# Designing a minibinder against an ABC-type ATPase domain from an Actinomycetes bacterium

The target is an unannotated protein from an Actinomycetes bacterium, possibly one domain of a longer chain. Its sequence carries motifs typical of the ATP-binding domains of ABC transporters. All the structures here are computer models, and whether a change helped, hurt or did nothing to binding was also judged by computation, not measured at the bench.

Target sequence: MGKSGSGKSSIINSLLGFIPFTGRIEINGEELTPKHDELFSVLLQDDYLFATSIRENLKIGKPDATDRDLEQILEIVELADLIHKLPEGLDTHVGPLGYNFSGGEKQRMKLARLLLRNTPVFILDEPFEFLDANQVARIANKVSRVLANKTVIIVSHLELNIPSKVITLVH

The site centers on two target strands, Thr151 to Val155 and Lys165 to Val170, with His171 just beyond the second. Their side chains are mostly aliphatic. Around them lie a nonpolar patch at Leu39, Phe40 and Ile123, and acidic residues at Asp125, Glu126 and Glu159.

The binder is a 78-residue minibinder with an arginine-rich N-terminus, two strands and three helices.

Starting binder sequence: RRRRRRRRRRRIHVLNPGLKNTLSPEEIEELVDIMDEAADEFAEEGDPGPWYIEVDDETEEFDDREEWRRAFLEAIFQ

Computed backbone of the complex, before any changes:
Amino acid sequence: MGKSGSGKSSIINSLLGFIPFTGRIEINGEELTPKHDELFSVLLQDDYLFATSIRENLKIGKPDATDRDLEQILEIVELADLIHKLPEGLDTHVGPLGYNFSGGEKQRMKLARLLLRNTPVFILDEPFEFLDANQVARIANKVSRVLANKTVIIVSHLELNIPSKVITLVH
Amino acid sequence: RRRRRRRRRRRIHVLNPGLKNTLSPEEIEELVDIMDEAADEFAEEGDPGPWYIEVDDETEEFDDREEWRRAFLEAIFQ
Repeated sequence: MGKSGSGKSSIINSLLGFIPFTGRIEINGEELTPKHDELFSVLLQDDYLFATSIRENLKIGKPDATDRDLEQILEIVELADLIHKLPEGLDTHVGPLGYNFSGGEKQRMKLARLLLRNTPVFILDEPFEFLDANQVARIANKVSRVLANKTVIIVSHLELNIPSKVITLVH
Repeated sequence: RRRRRRRRRRRIHVLNPGLKNTLSPEEIEELVDIMDEAADEFAEEGDPGPWYIEVDDETEEFDDREEWRRAFLEAIFQ
């Protein structure tokens, strides 16, 4: 394709001609739903924890996770000490009939569950909401190290002091 | 002065950029769809301009929403 001297940039036109704009992507006429789970690990703001144990919630991220796997990821999100103090530990129930976790503790559990996944891309929507500044600094750095060989996109209203390219949309 | 209390800001941190070099064409298409929806949530079609993108302290202004969206997608992938 020749370069356009009268239109949008050649890079923008290349993207336009290659990739659709709608909310659905088809590749060779096939839906992407099963491949979506294999390519992306996405933490959404409206994600929730199931009314079951901490262990079962975390294992949604990695069904064959060992207790060692779970302990390591709980250390990354700084929940290991809390859970060790609970009488039922990893078998503590989440939800109305279980232990009353704070918003920040729930957020860190959701993050831990996601970090157990093994996909090439991670998209984290406000993963550090409800955390204080010192916690954000520590956990964001640990997350960046855990995901060092992955592509990570973090949407945050906070300034994060981690090695990253920052793109700010303003309107 | 550009400082307005009603301007919305959303920061996207990209760790380990260079997505085109690590993803297949099909994976790129899926990521573009996700990011395009994120742009639409931030500034809906029909919203009046101008629109802005700030990358590492450099700000670009757009009078055309489609150019703004594509610049955002380009910044993600480059």

In the starting model, binder strand 1 (residues 9 to 15) formed backbone hydrogen bonds with both target strands. Binder strand 2 paired with the target around Thr168 and Val170. Helix 2 covered Phe40, and helix 3 rested on Ile167 and Leu169.

## Strand 1 and its neighbors on strand 2

The first variant carried L15E, at the end of strand 1, and E27K, early in helix 2. When introduced into this binder, the pair impaired predicted binding to the target. Leu15 had sat among the target's Ser144, Val152, Ile154, Ile162 and Ser164. Glu15 kept the backbone pairing with Val152 and gained a hydrogen bond to Ser144, but lost contact with both isoleucines. Lys27 reached more of the loop around Phe40 than Glu27 had. A charged side chain in a largely aliphatic pocket is a likely reason for the drop, though the two changes were not separated. The starting design stayed the current lead.

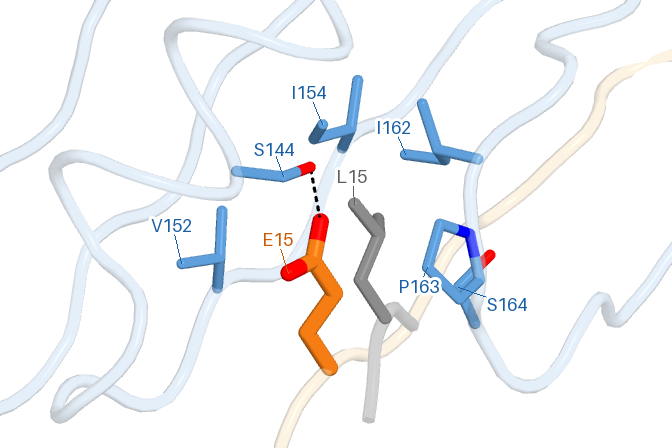
Close-up of L15E with target residues Ser144, Val152, Ile154, Ile162, Pro163 and Ser164; the old side chain is gray, the new one orange and the target's residues blue. Only one of the repeated predictions is pictured each time, with dashes for its possible hydrogen bonds; a bond that most other predictions lack is treated as absent in the text.

The next variant combined R11H in strand 1, E54I in strand 2 and Q78A at the C-terminus. Once these were introduced, the modelled interaction between binder and target strengthened. Arg11 had made a salt bridge with the target's Glu159. His11 gave that up for a hydrogen bond to Thr168 and contacts with His157, Leu158 and Glu159. Ile54 kept the backbone pairing with Thr168 that Glu54 had made, and added side-chain contact with Thr168 and Val170. Ala78 gained a backbone hydrogen bond to Lys165. A nonpolar residue at 54 probably suits this strand better than an acid, but the three changes came as a set. This variant became the current lead.

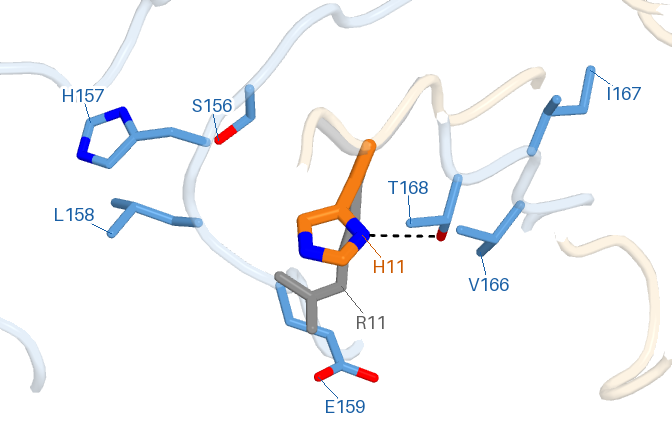
Close-up of R11H with target residues Ser156, His157, Leu158, Glu159, Val166, Ile167 and Thr168, the old binder laid onto the new pose.

Position 15 came up again in a variant with L15D, plus E27Q and I34V in helix 2. According to the structural model, the three together decreased binding to the target. Asp15 held on to the backbone pairing with Val152 but lost all the side-chain packing Leu15 had supplied. Gln27 still touched Leu39, and Val34 still touched Ile123, just as the residues they replaced had. The short, charged Asp is therefore the likeliest culprit, though not a proven one. The current lead did not change.

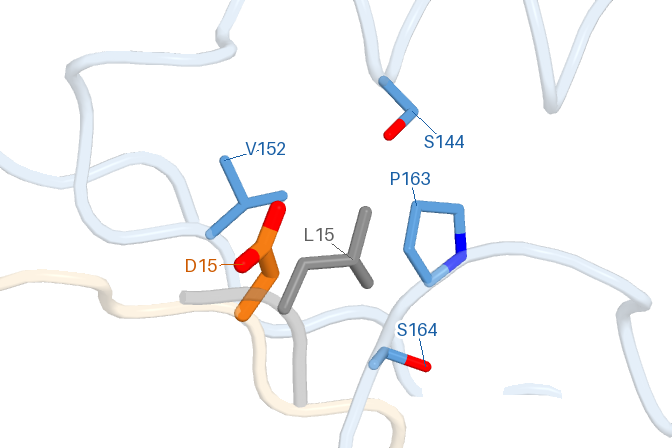
Close-up of L15D with target residues Ser144, Val152, Pro163 and Ser164, the old binder laid onto the new pose.

Another variant paired R10H in strand 1 with I53A in strand 2. Following these changes, predicted binding to the target was greatly reduced. In the lead, Arg10 formed a salt bridge with Glu126, packed against Val155 and Ser156, and paired through its backbone with Leu169. Ile53 made only marginal contact with the target. The model could not place the changed binder reliably, so there are no new contacts to read and the cause stays open. The variant was set aside.

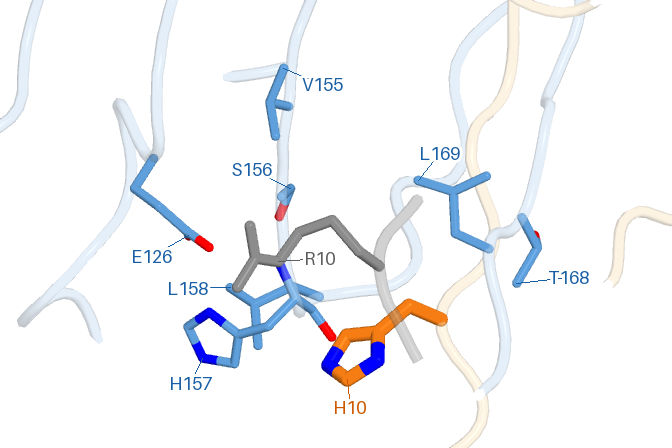
Close-up of R10H with target residues Glu126, Val155, Ser156, His157, Leu158, Thr168 and Leu169, the variant laid onto the earlier design's pose.

## The middle of strand 1, helix 3 and the strand 2 edge

One variant brought together H13F in strand 1, L23F in the loop before helix 2, and F72E in helix 3. When introduced into this binder, they impaired predicted binding to the target. His13 had hydrogen-bonded to Ser164 and to the backbone of Leu160. Phe13 kept the strand pairing with Ile154 and packed well, but made neither of those bonds. Phe23 spread over Ile19, Leu39, Phe40 and Val121, a broader contact than Leu23 had made. Glu72 lost the touch on Ile167 that Phe72 had provided. An acid facing Ile167 and Leu169 is a plausible weakness, as are the lost hydrogen bonds at 13. The current lead remained in place.

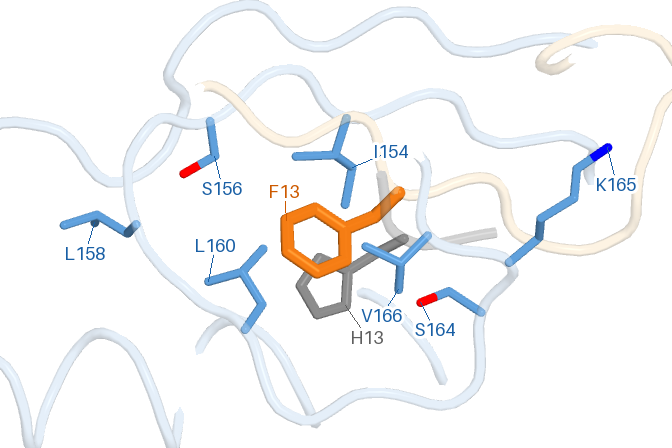
Close-up of H13F with target residues Ile154, Ser156, Leu158, Leu160, Ser164, Lys165 and Val166.

The following variant held R9N at the start of strand 1, A43R in the loop after helix 2, and V55I at the end of strand 2. Once they were introduced, the predicted interaction between binder and target weakened severely. Asn9 still packed against Val170 and also met Thr168. Arg43 had only a loose hold on His171, where Ala43 had sat snugly. Ile55 no longer packed against Ile167 as Val55 had. These losses look too small to explain so large a drop. The lead was kept.

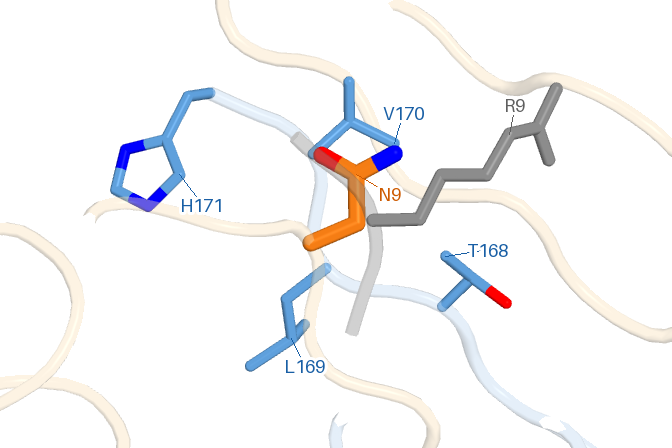
Close-up of R9N with target residues Thr168, Leu169, Val170 and His171.

Strand 2 was changed more heavily with P50M, Y52M and I54T. According to the structural model, this set greatly decreased binding to the target. Tyr52 and Ile54 had each paired through the backbone with the target, at Val170 and Thr168. Met52 still touched Val170 but lost the pairing, while Thr54 lost both its pairing and its firm packing. Residue 50 was marginal before and after. Loss of the strand pairing probably mattered most, though it cannot be pinned on one change. The design before it stayed in front.

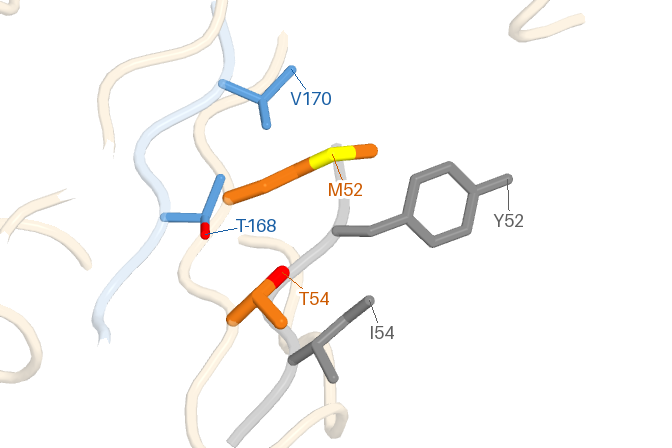
Close-up of I54T and Y52M with target residues Thr168 and Val170.

A variant with L19E in helix 1 and V55T in strand 2 came next. Following these changes, predicted binding to the target was reduced. Leu19 had rested on Thr151, and Glu19 made no lasting contact with the target. Thr55 lost the packing on Ile167, as Ile55 had. Both sites gave up a nonpolar contact, which may account for the result. Neither change was carried forward.

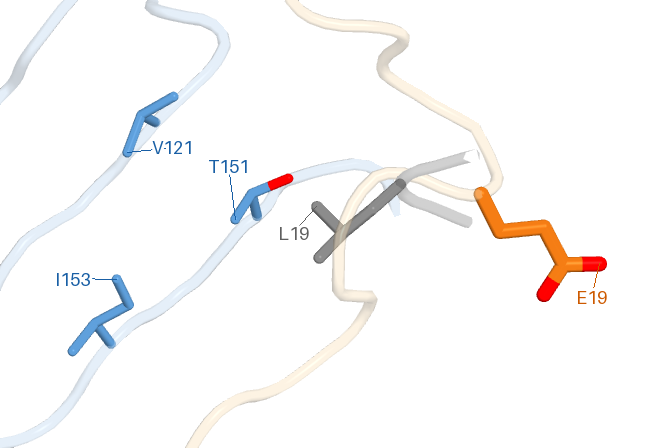
Close-up of L19E with target residues Val121, Thr151 and Ile153.

## Helix 2 and the arginine-rich start

R8N, near the N-terminus, was tried with E27Q in helix 2. When introduced into this binder, the pair had about no effect on predicted binding to the target. Arg8 had met the target through backbone hydrogen bonding with His171, and Asn8 kept it. Gln27 stayed on Leu39 and also reached Phe40. A backbone bond depends little on the side chain, which probably explains the tolerance at 8. With no gain to show, the variant did not displace the lead.

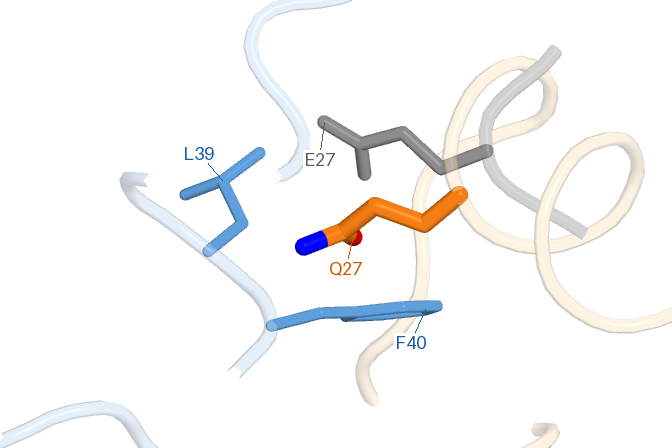
Close-up of E27Q with target residues Leu39 and Phe40, the old binder laid onto the new pose.

Two more helix 2 positions changed with E30S and F42L. Once they were introduced, the modelled interaction between binder and target weakened. Glu30 had lain against His36, whereas Ser30 reached nothing on the target. Leu42 touched the same three residues as Phe42: Leu169, Val170 and His171. The shorter Ser may have cost something, but the contacts do not settle the matter. The lead was unchanged.

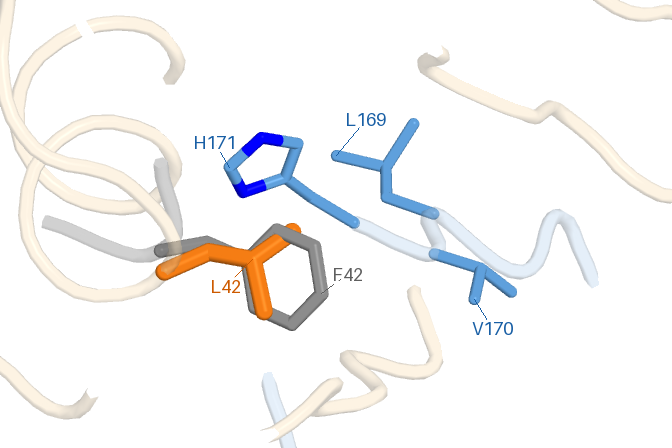
Close-up of F42L with target residues Leu169, Val170 and His171, the old binder laid onto the new pose.

Positions 10 and 42 then changed together, as R10L and F42V. According to the structural model, the pair increased binding to the target. Arg10 had bridged to Glu126 and packed on Val155 and Ser156. Leu10 dropped the salt bridge but kept Val155 and the backbone pairing with Leu169. Val42 touched the same three residues as Phe42. A nonpolar side chain beside Val155 may be worth more here than the lost charge pair, though F42V could have contributed too. This variant became the current lead.

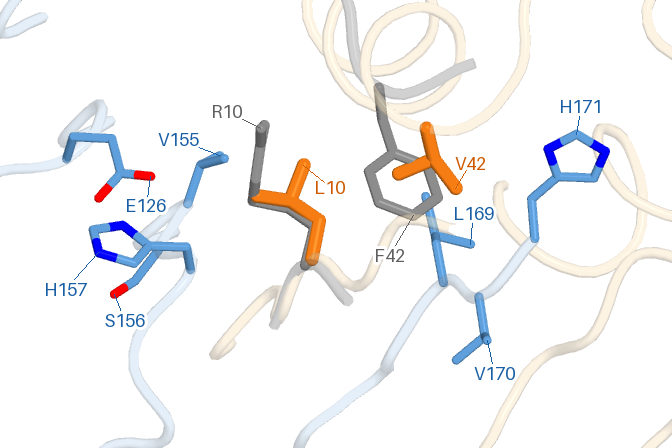
Close-up of R10L and F42V with target residues Glu126, Val155, Ser156, His157, Leu169, Val170 and His171.

R7M, in the N-terminal stretch, was paired with N16I, just after strand 1. Following these changes, predicted binding to the target was reduced. Met7 gained contact with Val170 and His171, where Arg7 had held nothing steadily. Asn16, by contrast, had hydrogen-bonded through its side chain to the backbone of Leu147, Ala148 and Lys150, and through its own backbone to Thr151. Ile16 kept only glancing contacts. Its side chain cannot form hydrogen bonds, which is the likely reason for the loss. The previous lead stood.

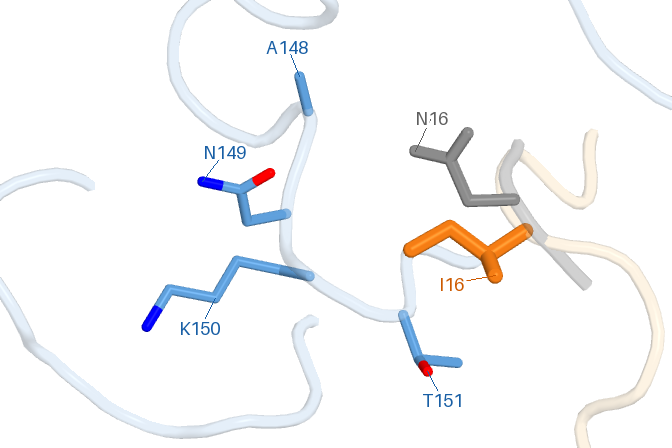
Close-up of N16I with target residues Ala148, Asn149, Lys150 and Thr151, the old binder laid onto the new pose.

## Loop 23 and the core of strand 1

A variant with R6K near the N-terminus and L23K before helix 2 followed. When introduced into this binder, the two impaired predicted binding to the target. Residue 6 grazed His171 either way. Leu23 had packed on Phe40, while Lys23 only skimmed Ile19. A charged side chain is a poor match for that nonpolar patch, which probably explains the drop. The current lead held.

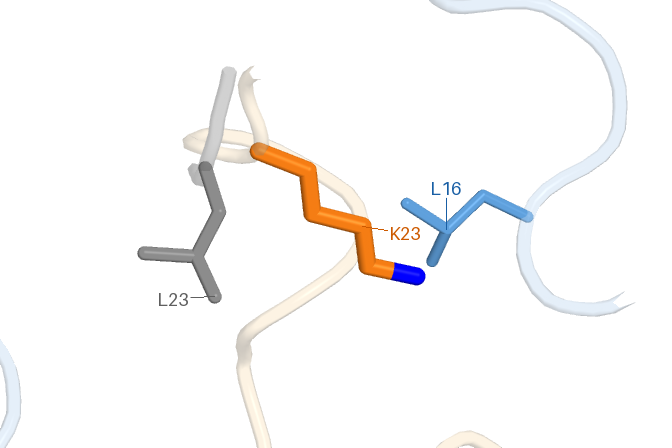
Close-up of L23K with target residue Leu16, the old binder laid onto the new pose.

R7S, I12W and T22Y were then introduced as a set. Once they were in place, the predicted interaction between binder and target weakened severely. Trp12 touched far more of the target than Ile12 had, including Ile11, Leu15, Ile153 and Val155, and Tyr22 found Phe40, Pro120 and Val121. Yet the whole binder shifted, and Arg8 lost its backbone pairing with His171. Trp's bulk in the middle of the strand may have forced the shift, but the other changes cannot be excluded. The set was dropped.

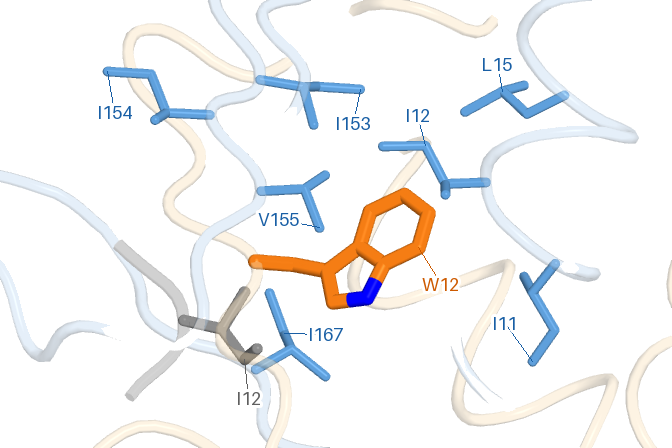
Close-up of I12W with target residues Ile11, Ile12, Leu15, Ile153, Ile154, Val155 and Ile167.

Strand 1 was trimmed with R9T and V14A. According to the structural model, the two decreased binding to the target. Arg9 had packed on Thr168 and Val170, and Thr9 touched them only lightly. Ala14 kept the backbone pairing with Lys165 but lost Val14's side-chain contact with it. Both new residues are smaller, so lost packing is the likely cause. The lead was retained.

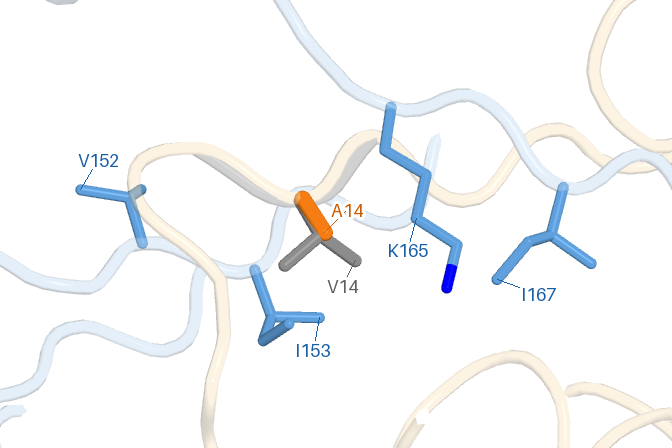
Close-up of V14A with target residues Val152, Ile153, Lys165 and Ile167.

H11Q in strand 1 was tested alongside E27L in helix 2. Following these changes, predicted binding to the target was reduced. Gln11 kept the pairing with Ser156 but lost His11's contacts with His157 and Leu158 and its hydrogen bond to Thr168. Leu27 traded Leu39 for Phe40. The thinner contacts at 11 are a plausible reason, without being an isolated one. The lead did not move.

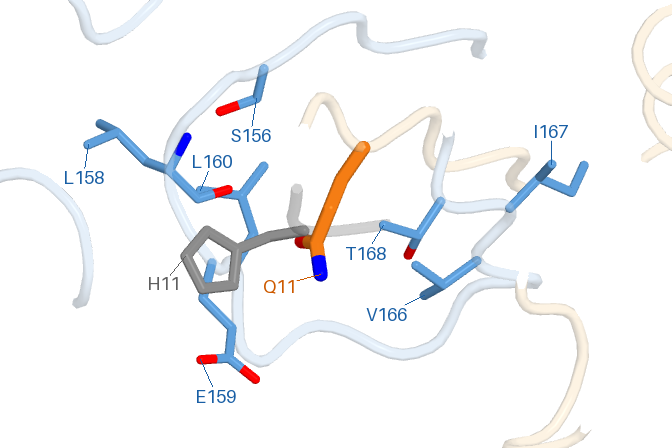
Close-up of H11Q with target residues Ser156, Leu158, Glu159, Leu160, Val166, Ile167 and Thr168.

Position 11 changed once more in a variant with H11R and W51Y, the latter in strand 2. When introduced into this binder, the pair improved predicted binding to the target. Arg11, the residue the starting design had carried, regained the salt bridge with Glu159 and packed on Val166, giving up His11's contacts with His157, Leu158 and Thr168. Tyr51 rested on His171 as Trp51 had. Elsewhere, Arg5 formed a salt bridge with Asp125. Opposite charges at 11 and Glu159 offer a reasonable explanation, with W51Y's share unknown. This variant became the current lead.

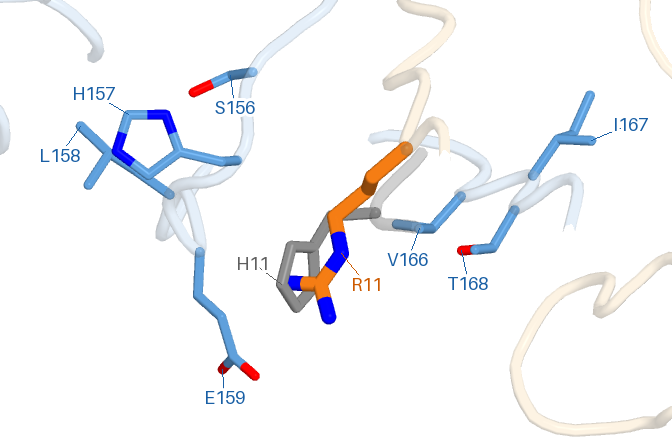
Close-up of H11R with target residues Ser156, His157, Leu158, Glu159, Val166, Ile167 and Thr168.

Helix 2 changed again with I34M and E41R. Once they were introduced, the predicted interaction between binder and target persisted much as before. Met34 kept Ile34's contacts with Phe40 and Ile123 and added Val42. Arg41 formed a salt bridge with Asp125, where Glu41 had touched nothing, but Arg5 and Arg7 lost their own bridges to Asp125 and Glu126. One charge contact seems to have replaced others, which would fit the flat result. The lead was not replaced.

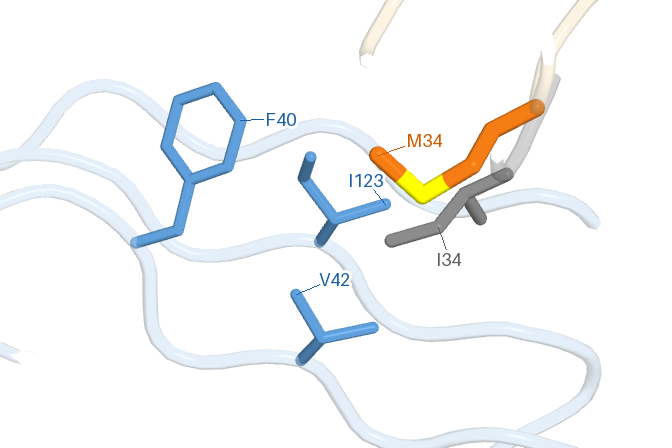
Close-up of I34M with target residues Phe40, Val42 and Ile123.

The best design overall was therefore the variant that introduced H11R and W51Y. It was predicted to bind far better than the starting design, from which it differs by R10L, F42V, W51Y, E54I and Q78A.

Final binder sequence: RRRRRRRRRLRIHVLNPGLKNTLSPEEIEELVDIMDEAADEVAEEGDPGPYYIIVDDETEEFDDREEWRRAFLEAIFA

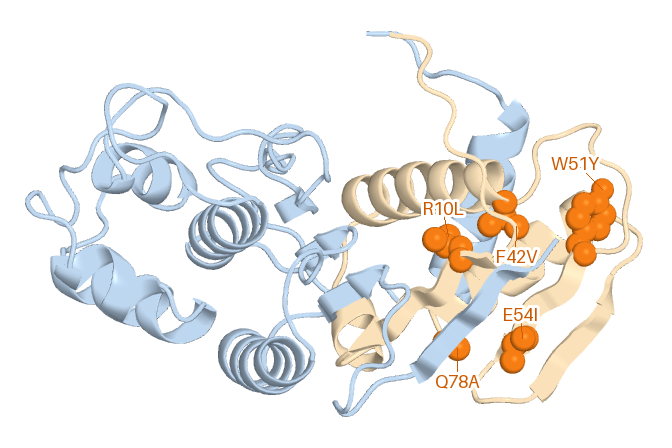
The whole final complex, with the target in pale blue, the binder in pale orange and the side chains that differ from the start as orange spheres.

## What this target wants from a binder

The predictions favor a binder whose first strand pairs with both target strands and whose second strand pairs with Thr168 and Val170. Tyr52 and Ile54 belonged to that second pairing, and the set of changes that broke it fared very badly.

Position 15 calls for an aliphatic side chain such as Leu. Both acids tried there came with a predicted loss, though never alone. Leu at 10 and Ile at 54 arrived in improved sets, consistent with the nonpolar surface they face. Val14 and Val55 also look worth keeping, since every set that altered them did worse.

Polar groups still have a place. Asn16 suits the exposed backbone from Leu147 to Lys150. Arg11 can pair with Glu159, although His11 also appeared in an improved set, so the preference for Arg is tentative. Arginines near the N-terminus can meet Asp125 and Glu126, and exactly which one does so seems flexible.

Some positions look forgiving. Asn at 8, Gln at 27 and Met at 34 each appeared in a variant predicted to bind about as well as its lead. At 42, Val was in an improved set and Leu in a weaker one, with the same contacts, so that choice remains unexplained.

The predictions advise against acids in the aliphatic pocket, Lys at 23 near Phe40, and bulky replacements in the middle of strand 1. More contact is not enough by itself: Trp12 touched more of the target, yet its set was among the weakest.